# Shaping an Antibody Interface on Immunity Protein 22

The target is Immunity protein 22 from Pseudomonadota, and the binder is an antibody Fv made of a heavy and a light variable domain. Residues are numbered sequentially along each chain.

Target sequence: MNKIDYSDDDDFYDQGFEHKGFVSIWIGLSNDKTDMDIDVLQNLCGVGYYELNNQEINHLDFGLVPIDFLIKDLSYSDTFVDHFMHYSRLKGIDHGRWIIAQYDFKYDPLKIKRPIQNDPIFIGYFHYLTME

Starting antibody, heavy chain then light chain: VH: QVQLQQSGAELARPGASVKLSCKATGYTYTNQLSQWVKQRPGQGMEWIGAILLNSRVKRYTQKFKGKATLTADKSSSTAFMQLRSLASEDSAVYYCARNLKFKGKEEFEYWGQGTTLTVSS VL: QAVVTQESALTTSPGETVTLTCRSSTGAVGDDYDVNWVQEKPDHLFTGLIGGTSNRYPGVPARFSGSLIGDKAALTITGAQTEDEAIYFCALTKYSVSVFGGGTKLTVL

Every structure and every verdict on binding below was computed, not measured in a laboratory.

## 1. Heavy A50H with heavy R59T

Together, A50H and R59T were predicted to leave the antibody a much weaker binder, so the starting antibody remained the baseline. Both positions lie in CDR-H2. In the baseline, heavy A50 only grazed target L52, while the side chain of heavy R59 hydrogen-bonded to the backbone of target Y50 and packed against L52. In the variant, H50 made fuller contact with L52, but T59 no longer held any steady contact. Light S96, on the other side of the interface, also lost its hydrogen bonds to target E51 and to the backbone of L52. Threonine is much shorter than arginine and carries no charge, which probably explains the missing contacts at position 59. Because the changes were made together, the loss cannot be assigned to either one.

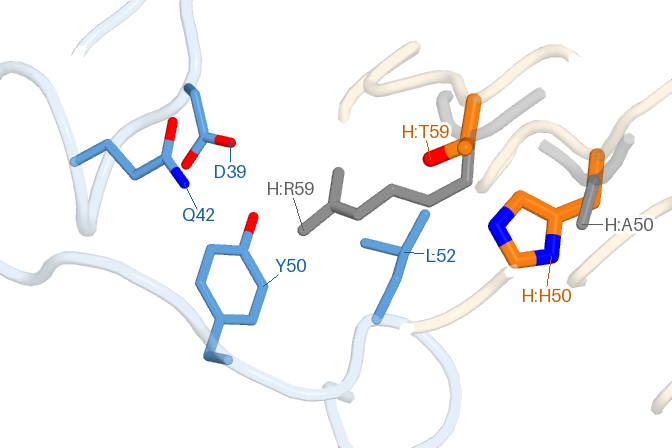
Close-up of heavy A50H and R59T, with the original side chains in gray, the replacements in orange and target residues D39, Q42, Y50 and L52 in blue. In every panel, a dashed line is a polar contact in that particular model; the description keeps to bonds found in a majority of the models.

## 2. Heavy N54S with heavy G104L

What was modeled here was N54S in CDR-H2 with G104L in CDR-H3, and the pair appeared to enhance predicted binding to the target. This variant became the new baseline. Heavy N54 had used its side chain to hydrogen-bond to the backbone of target I57; S54 merely brushed that residue. Heavy G104 had offered a backbone hydrogen bond to target N53, whereas L104 packed its side chain against N54 and Y128. Some contacts disappeared, including the hydrogen bond from heavy N99 to N53 and the packing of heavy F102 on Y128. Others formed in the light chain, where the backbones of Y95 and S96 hydrogen-bonded to Y49 and E51 respectively. A likely contribution came from leucine's hydrophobic side chain, which glycine lacks, although the effect of G104L was not separated from that of N54S.

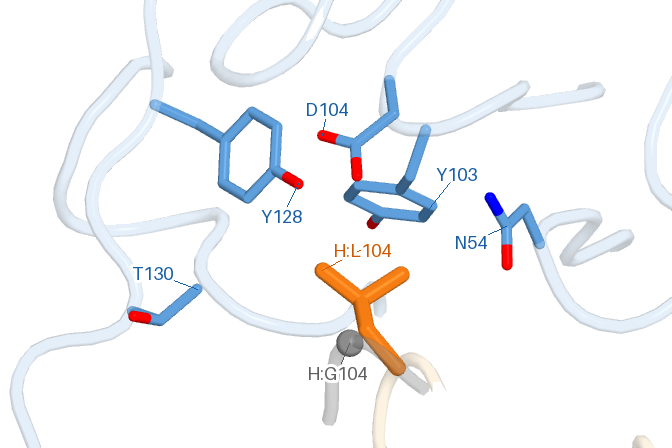
Close-up of heavy G104L, with target residues N54, Y103, D104, Y128 and T130.

## 3. Heavy F102Y

The effect of F102Y on predicted binding was strongly negative, and the baseline was unchanged. Heavy F102, in CDR-H3, packed against target N54, E56, S75, Y76 and Y103. Tyrosine kept most of that packing, losing only S75, and even added hydrogen bonds: from its backbone to E56 and S75, and from its side chain to Y128. Elsewhere, the salt bridge between heavy R59 and target D39 was lost. Counting contacts would not have foretold so large a drop. One possible reading is that the added polar hydroxyl was poorly accommodated where a purely hydrophobic ring had been.

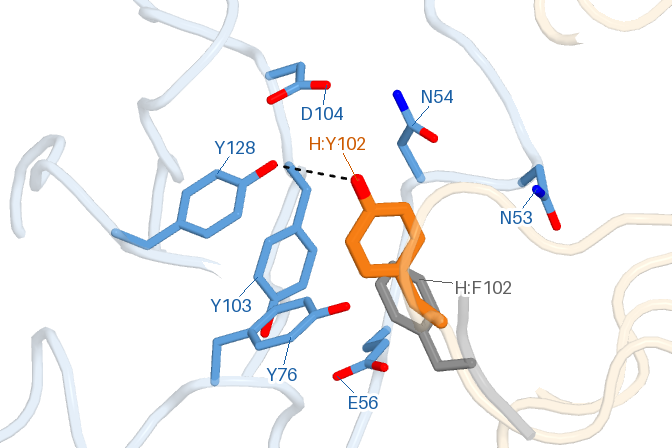
Close-up of heavy F102Y, with target residues N53, N54, E56, Y76, Y103, D104 and Y128.

## 4. Heavy E107T

With E107T, the predicted affinity of the antibody for the target fell, and the baseline stayed in place. Heavy E107, late in CDR-H3, both hydrogen-bonded to target N53 and packed against it. T107 still packed on N53 but made no hydrogen bond. Threonine is shorter than glutamate and has no carboxylate, so the loss of that polar contact is a plausible reason for the decline.

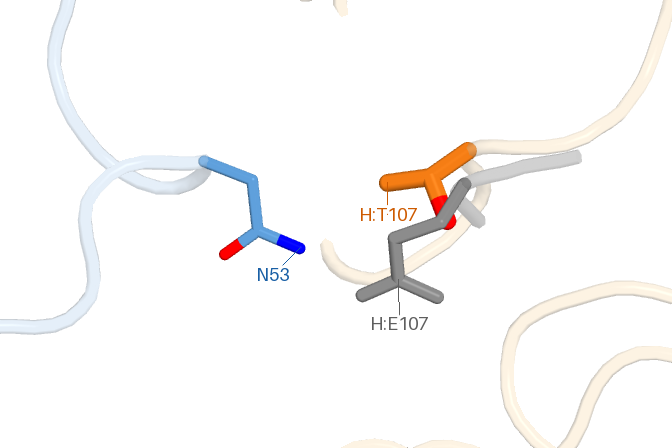
Close-up of heavy E107T, with target residue N53.

## 5. Heavy F102H

F102H was predicted to leave the antibody a weaker binder, and the baseline was retained. The phenylalanine's packing against target N54, E56, S75, Y76 and Y103 vanished. In its place, H102 made a single backbone hydrogen bond to Y76. There were gains nearby: heavy K74 hydrogen-bonded to target H59, and heavy L104 packed on Y103. These did not make up the difference in the prediction. Histidine is aromatic but more polar than phenylalanine, which may suit it less well to this largely packed position.

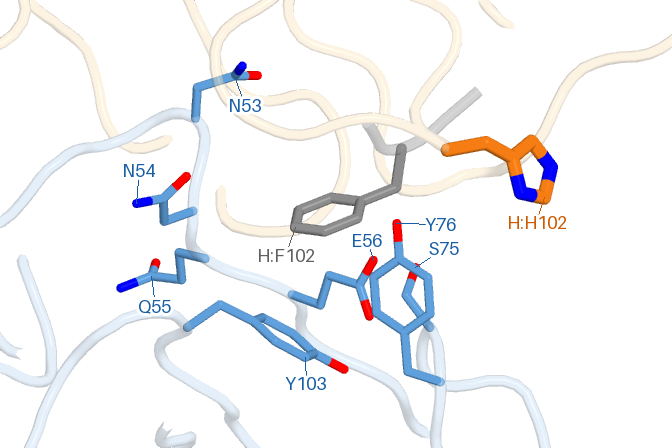
Close-up of heavy F102H, with target residues N53, N54, Q55, E56, S75, Y76 and Y103.

## 6. Light K94H

What was modeled in this case was K94H in CDR-L3, and it appeared to impair predicted binding to the target. The baseline did not change. Light K94 had made only slight contact with target Y49 and E51, and H94 made no steady contact at all. Lysine is positively charged and E51 negatively charged, so the weakening may reflect the loss of a favorable charge near the acid. With contacts this slight, that inference is tentative.

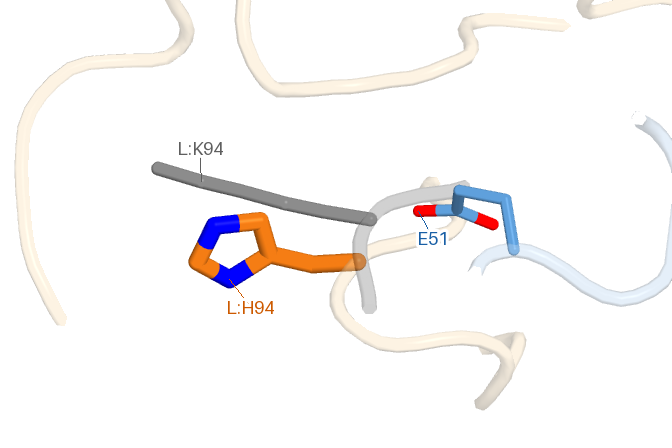
Close-up of light K94H, with target residue E51.

## 7. Light K94R with light S96R

The effect of K94R and S96R together on predicted binding was strongly negative, and the baseline stood. Light K94 was a peripheral contact, but light S96 was central to its part of the interface. Its backbone hydrogen-bonded to target Y49 and E51, while its side chain hydrogen-bonded to E51 and to the backbones of Y50 and L52. For the double variant, the model settled on no dependable placement of the antibody, so its new contacts cannot be interpreted. Arginine is far bulkier than serine, and a clash at position 96 is a reasonable suspicion. K94R preserved the positive charge, but its own effect was not isolated.

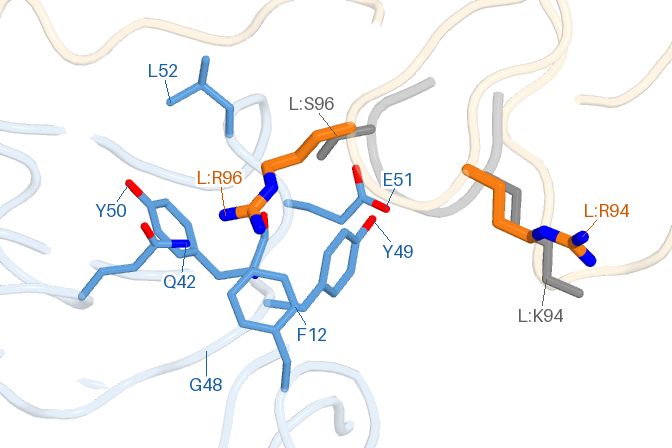
Close-up of light K94R and S96R, with target residues F12, Q42, G48, Y49, Y50, E51 and L52.

## 8. Heavy Y29K with heavy L104N

With Y29K and L104N, the predicted affinity for the target fell, and the baseline was kept. Heavy Y29, in CDR-H1, had hydrogen-bonded to target E56; K29 packed instead on D73. In CDR-H3, heavy L104 had packed on N54 and Y128, but N104 found no steady partner. Heavy N31 also lost its hydrogen bond to the backbone of I57, and heavy R59 stopped packing on L52. Asparagine is more polar than leucine and offers less hydrophobic surface, which fits the lost packing at position 104. The share due to Y29K remains unknown.

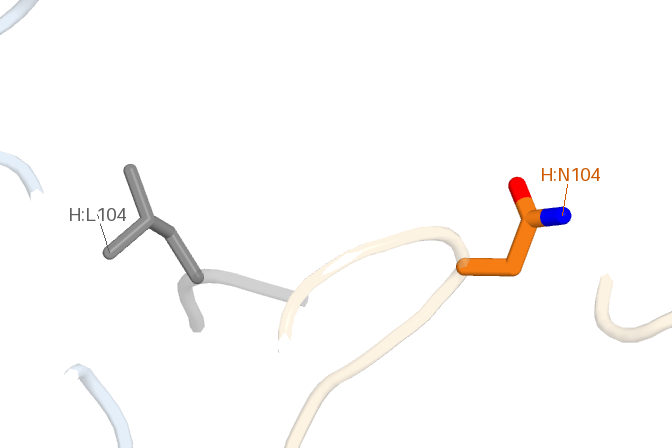
Close-up of heavy L104N, with the earlier antibody laid onto the variant's pose and no target residue close enough to be drawn.

## 9. Heavy N31Q with heavy R56G

N31Q and R56G were predicted to leave the antibody an about equally good binder, so the baseline was not replaced. Heavy N31, in CDR-H1, had packed on target E56 and I57 and hydrogen-bonded to the backbone of I57; Q31 kept only the packing on I57. In CDR-H2, heavy R56 had skimmed T34, D35, M36 and D37, while G56 touched only D37, and lightly. Other contacts shifted: heavy L104 gained packing and a backbone hydrogen bond at Y76, while heavy R59 lost its salt bridge with D39. Such gains may have offset the losses, but the pair does not show whether either change was neutral by itself.

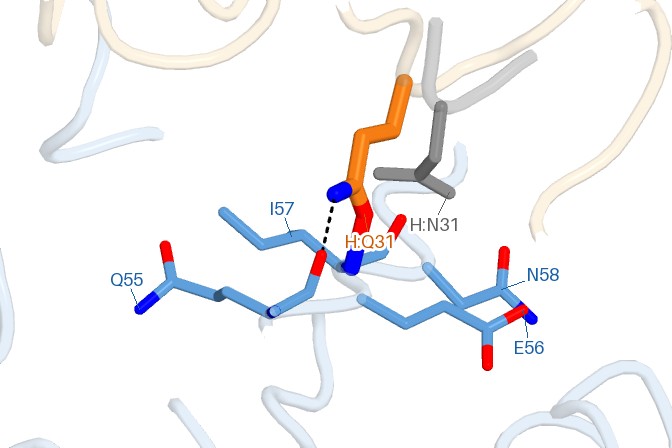
Close-up of heavy N31Q, with target residues Q55, E56, I57 and N58.

## 10. Heavy V57A with heavy F102Q

What was modeled here was V57A in CDR-H2 with F102Q in CDR-H3, and the pair appeared to impair predicted binding. The baseline remained. Heavy V57 had packed on target D39 and L52, whereas A57 made only light contact with D39, Y50, L52 and Q55. Heavy F102 lost most of its broad packing, and Q102 rested on E56 alone. Heavy S55 gained a hydrogen bond to Q55 and packing on I57, yet the overall prediction was still worse. Glutamine has no aromatic ring to replace phenylalanine's, a likely reason for the smaller contact at position 102. The effect of V57A was left unresolved.

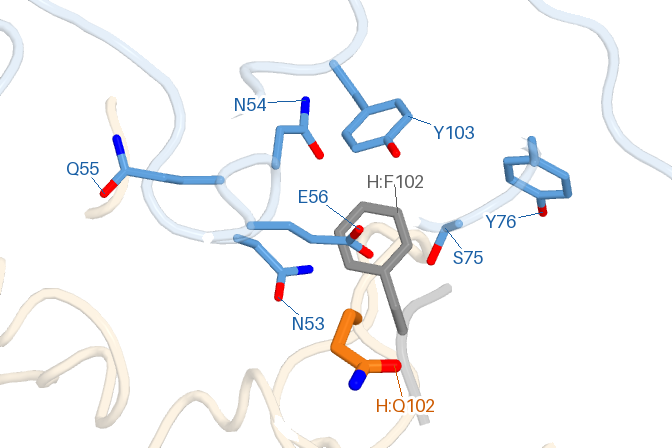
Close-up of heavy F102Q, with target residues N53, N54, Q55, E56, S75, Y76 and Y103.

## 11. Heavy S55N with light Y95K

The effect of S55N and Y95K together on predicted binding was roughly neutral, and the baseline carried on. Heavy S55, in CDR-H2, had only grazed target D37, Q55 and I57; N55 hydrogen-bonded to Q55 and packed on I57. Light Y95, in CDR-L3, had packed on Y13 and Y49 and made backbone hydrogen bonds to Y49 and E51. K95 kept only the backbone bond to E51. Asparagine's larger polar side chain may have bought back some of what the light chain gave up, but neither change was tested alone.

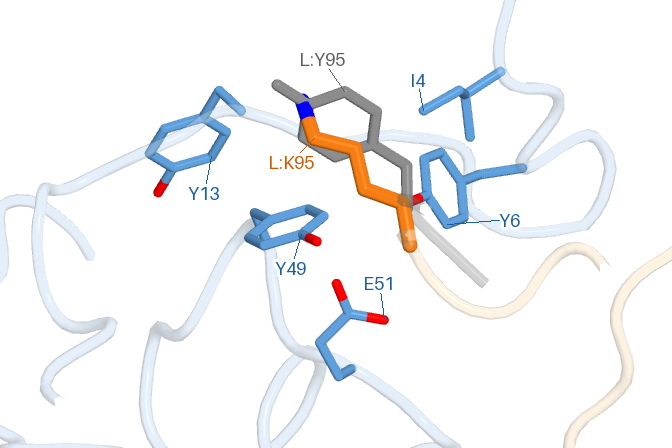
Close-up of light Y95K, with target residues I4, Y6, Y13, Y49 and E51.

## 12. Heavy F102H with light Y95L

With F102H and Y95L, the predicted affinity fell sharply, and the baseline was unchanged. H102 hydrogen-bonded to target E56 and packed on E56 and S75, a narrower footprint than phenylalanine's. L95 still packed on Y49 and kept its backbone hydrogen bond there, but lost Y13 and the backbone bond to E51. F102H alone had already been predicted to weaken binding, and the pair fared worse still. This hints that Y95L added harm, perhaps because leucine lacks tyrosine's aromatic ring.

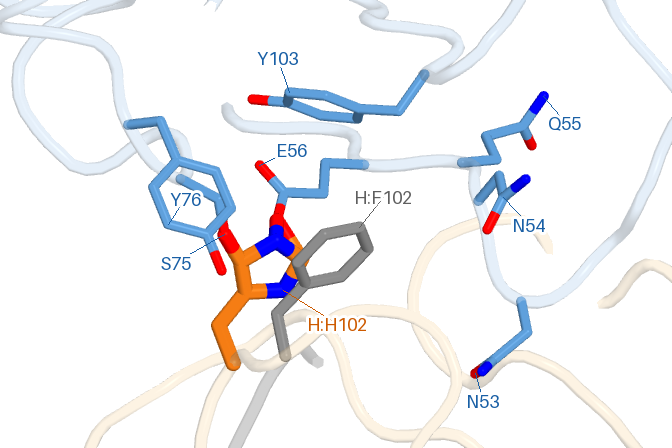
Close-up of heavy F102H, with target residues N53, N54, Q55, E56, S75, Y76 and Y103.

## 13. Heavy V57A with heavy E106I

V57A and E106I were predicted to leave the antibody a stronger binder, and this variant became the new baseline. As before, A57 made only light contacts where V57 had packed on target D39 and L52. In CDR-H3, heavy E106 had barely met N53, while I106 packed against it. Heavy S55 gained a hydrogen bond to Q55 and packing on I57, and the side chain of heavy R56 hydrogen-bonded to the backbone of T34. On the debit side, heavy R59 lost its salt bridge with D39. Isoleucine's hydrophobic bulk probably accounts for the added packing at N53, but the improvement belongs to the pair.

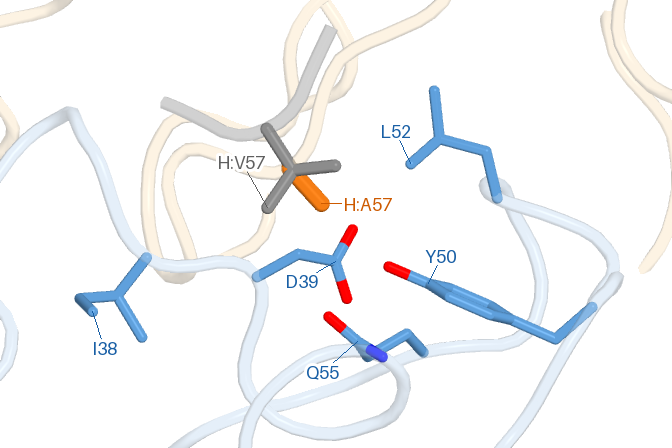
Close-up of heavy V57A, with target residues I38, D39, Y50, L52 and Q55.

## 14. Heavy S55W

What was modeled in this case was S55W, and it appeared to impair predicted binding severely. The baseline was kept. Heavy S55 now hydrogen-bonded to target Q55 and packed on I57. With tryptophan there, the model gave no trustworthy arrangement of the complex, so no replacement contacts can be described. Tryptophan is very much larger than serine, and the likeliest explanation is that this close-packed spot had no room for it.

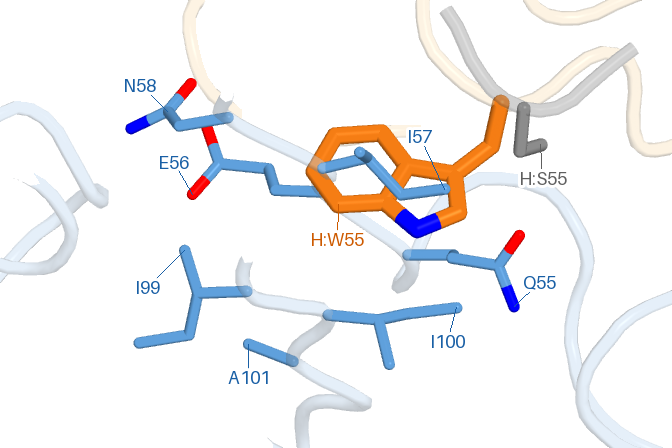
Close-up of heavy S55W, with the variant laid onto the earlier design's pose beside target residues Q55, E56, I57, N58, I99, I100 and A101.

## 15. Heavy L52P

The effect of L52P on predicted binding was strongly negative, and the baseline held. Heavy L52, in CDR-H2, packed on target L52 and Q55. The proline variant again yielded no reliable pose. Proline has a smaller side chain and restricts the backbone, so it may have disturbed the loop as well as reducing hydrophobic contact.

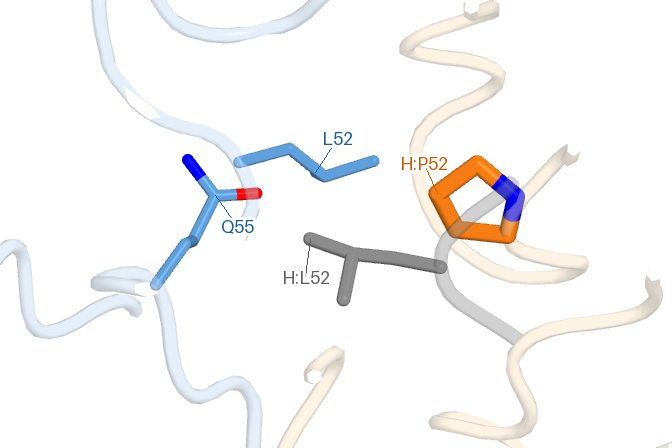
Close-up of heavy L52P, with target residues L52 and Q55.

## 16. Heavy F108E

With F108E, the predicted affinity of the antibody for the target rose, and this variant became the baseline. Position 108, near the end of CDR-H3, had no steady target contact before or after the change. The differences lay elsewhere in the loop: the side chain of heavy K101 hydrogen-bonded to the backbone of target N53 and packed on it, and the backbone of heavy K103 hydrogen-bonded to Y76. In exchange, heavy N31 lost its contacts with E56 and the backbone of I57, and heavy F102 no longer packed on N54. Any benefit must therefore have been indirect, and the contacts do not reveal how it arose.

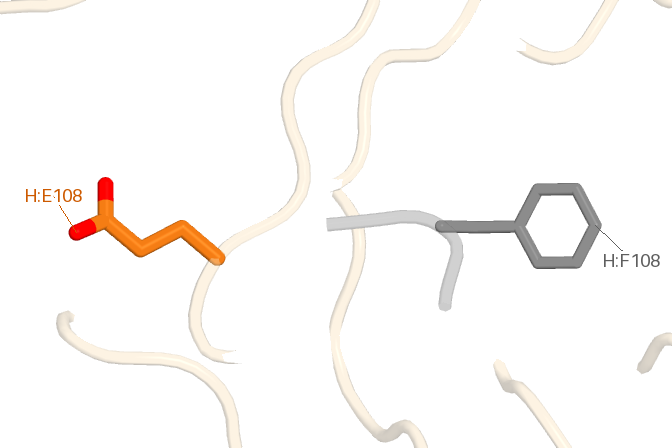
Close-up of heavy F108E, with the earlier antibody laid onto the variant's pose and no target residue close enough to be drawn.

## The best design

The last variant was the overall best, and it was predicted to bind far better than the starting antibody. It carried heavy N54S, V57A, G104L, E106I and F108E, with the light chain unchanged.

Final antibody, heavy chain then light chain: VH: QVQLQQSGAELARPGASVKLSCKATGYTYTNQLSQWVKQRPGQGMEWIGAILLSSRAKRYTQKFKGKATLTADKSSSTAFMQLRSLASEDSAVYYCARNLKFKLKIEEEYWGQGTTLTVSS VL: QAVVTQESALTTSPGETVTLTCRSSTGAVGDDYDVNWVQEKPDHLFTGLIGGTSNRYPGVPARFSGSLIGDKAALTITGAQTEDEAIYFCALTKYSVSVFGGGTKLTVL

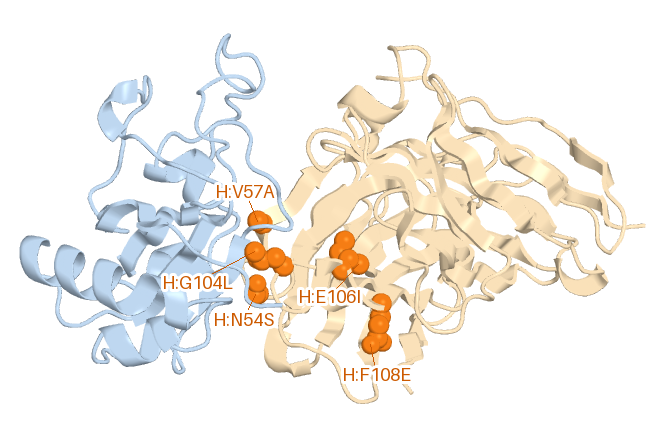
The whole final complex, with the target in pale blue, the antibody in pale orange and the side chains that differ from the start as orange spheres.

## What this target wants from a binder

The predictions favor a hydrophobic center. Heavy L52 should stay leucine against target L52 and Q55, and proline should be avoided there. Heavy L104 reaches S75, Y76, Y103 and Y128 in the final model; leucine was favored there and asparagine was not, though both were tested in pairs. At heavy 102, phenylalanine outperformed tyrosine and histidine as single changes, and glutamine also fared worse in a pair. That position was not retested in the final design.

Around this center, the target presents acids. In the final model, heavy R56, K58 and R59 form salt bridges with D35, D37 and D39. Positive side chains are sensible there, though the evidence is uneven: R56G was tolerated alongside N31Q, R59T was tested only with A50H, and K58 was never changed.

Heavy 55 favors a small polar residue: serine worked, asparagine was tolerated in a pair, and tryptophan was strongly disfavored. Near N53, glutamate at heavy 107 was preferred to threonine. Isoleucine at 106 and alanine at 57 are supported only as a pair, while glutamate at 108 helped for reasons still unclear.

On the light chain, the predictions favor keeping S96 small and polar beside E51 and L52, and retaining K94 rather than histidine. Y95 packs on Y13 and Y49; lysine there was tolerated in a pair, while leucine looked unfavorable. Above all, avoid bulk in tight polar spots and polar substitutions at the hydrophobic contacts of CDR-H3.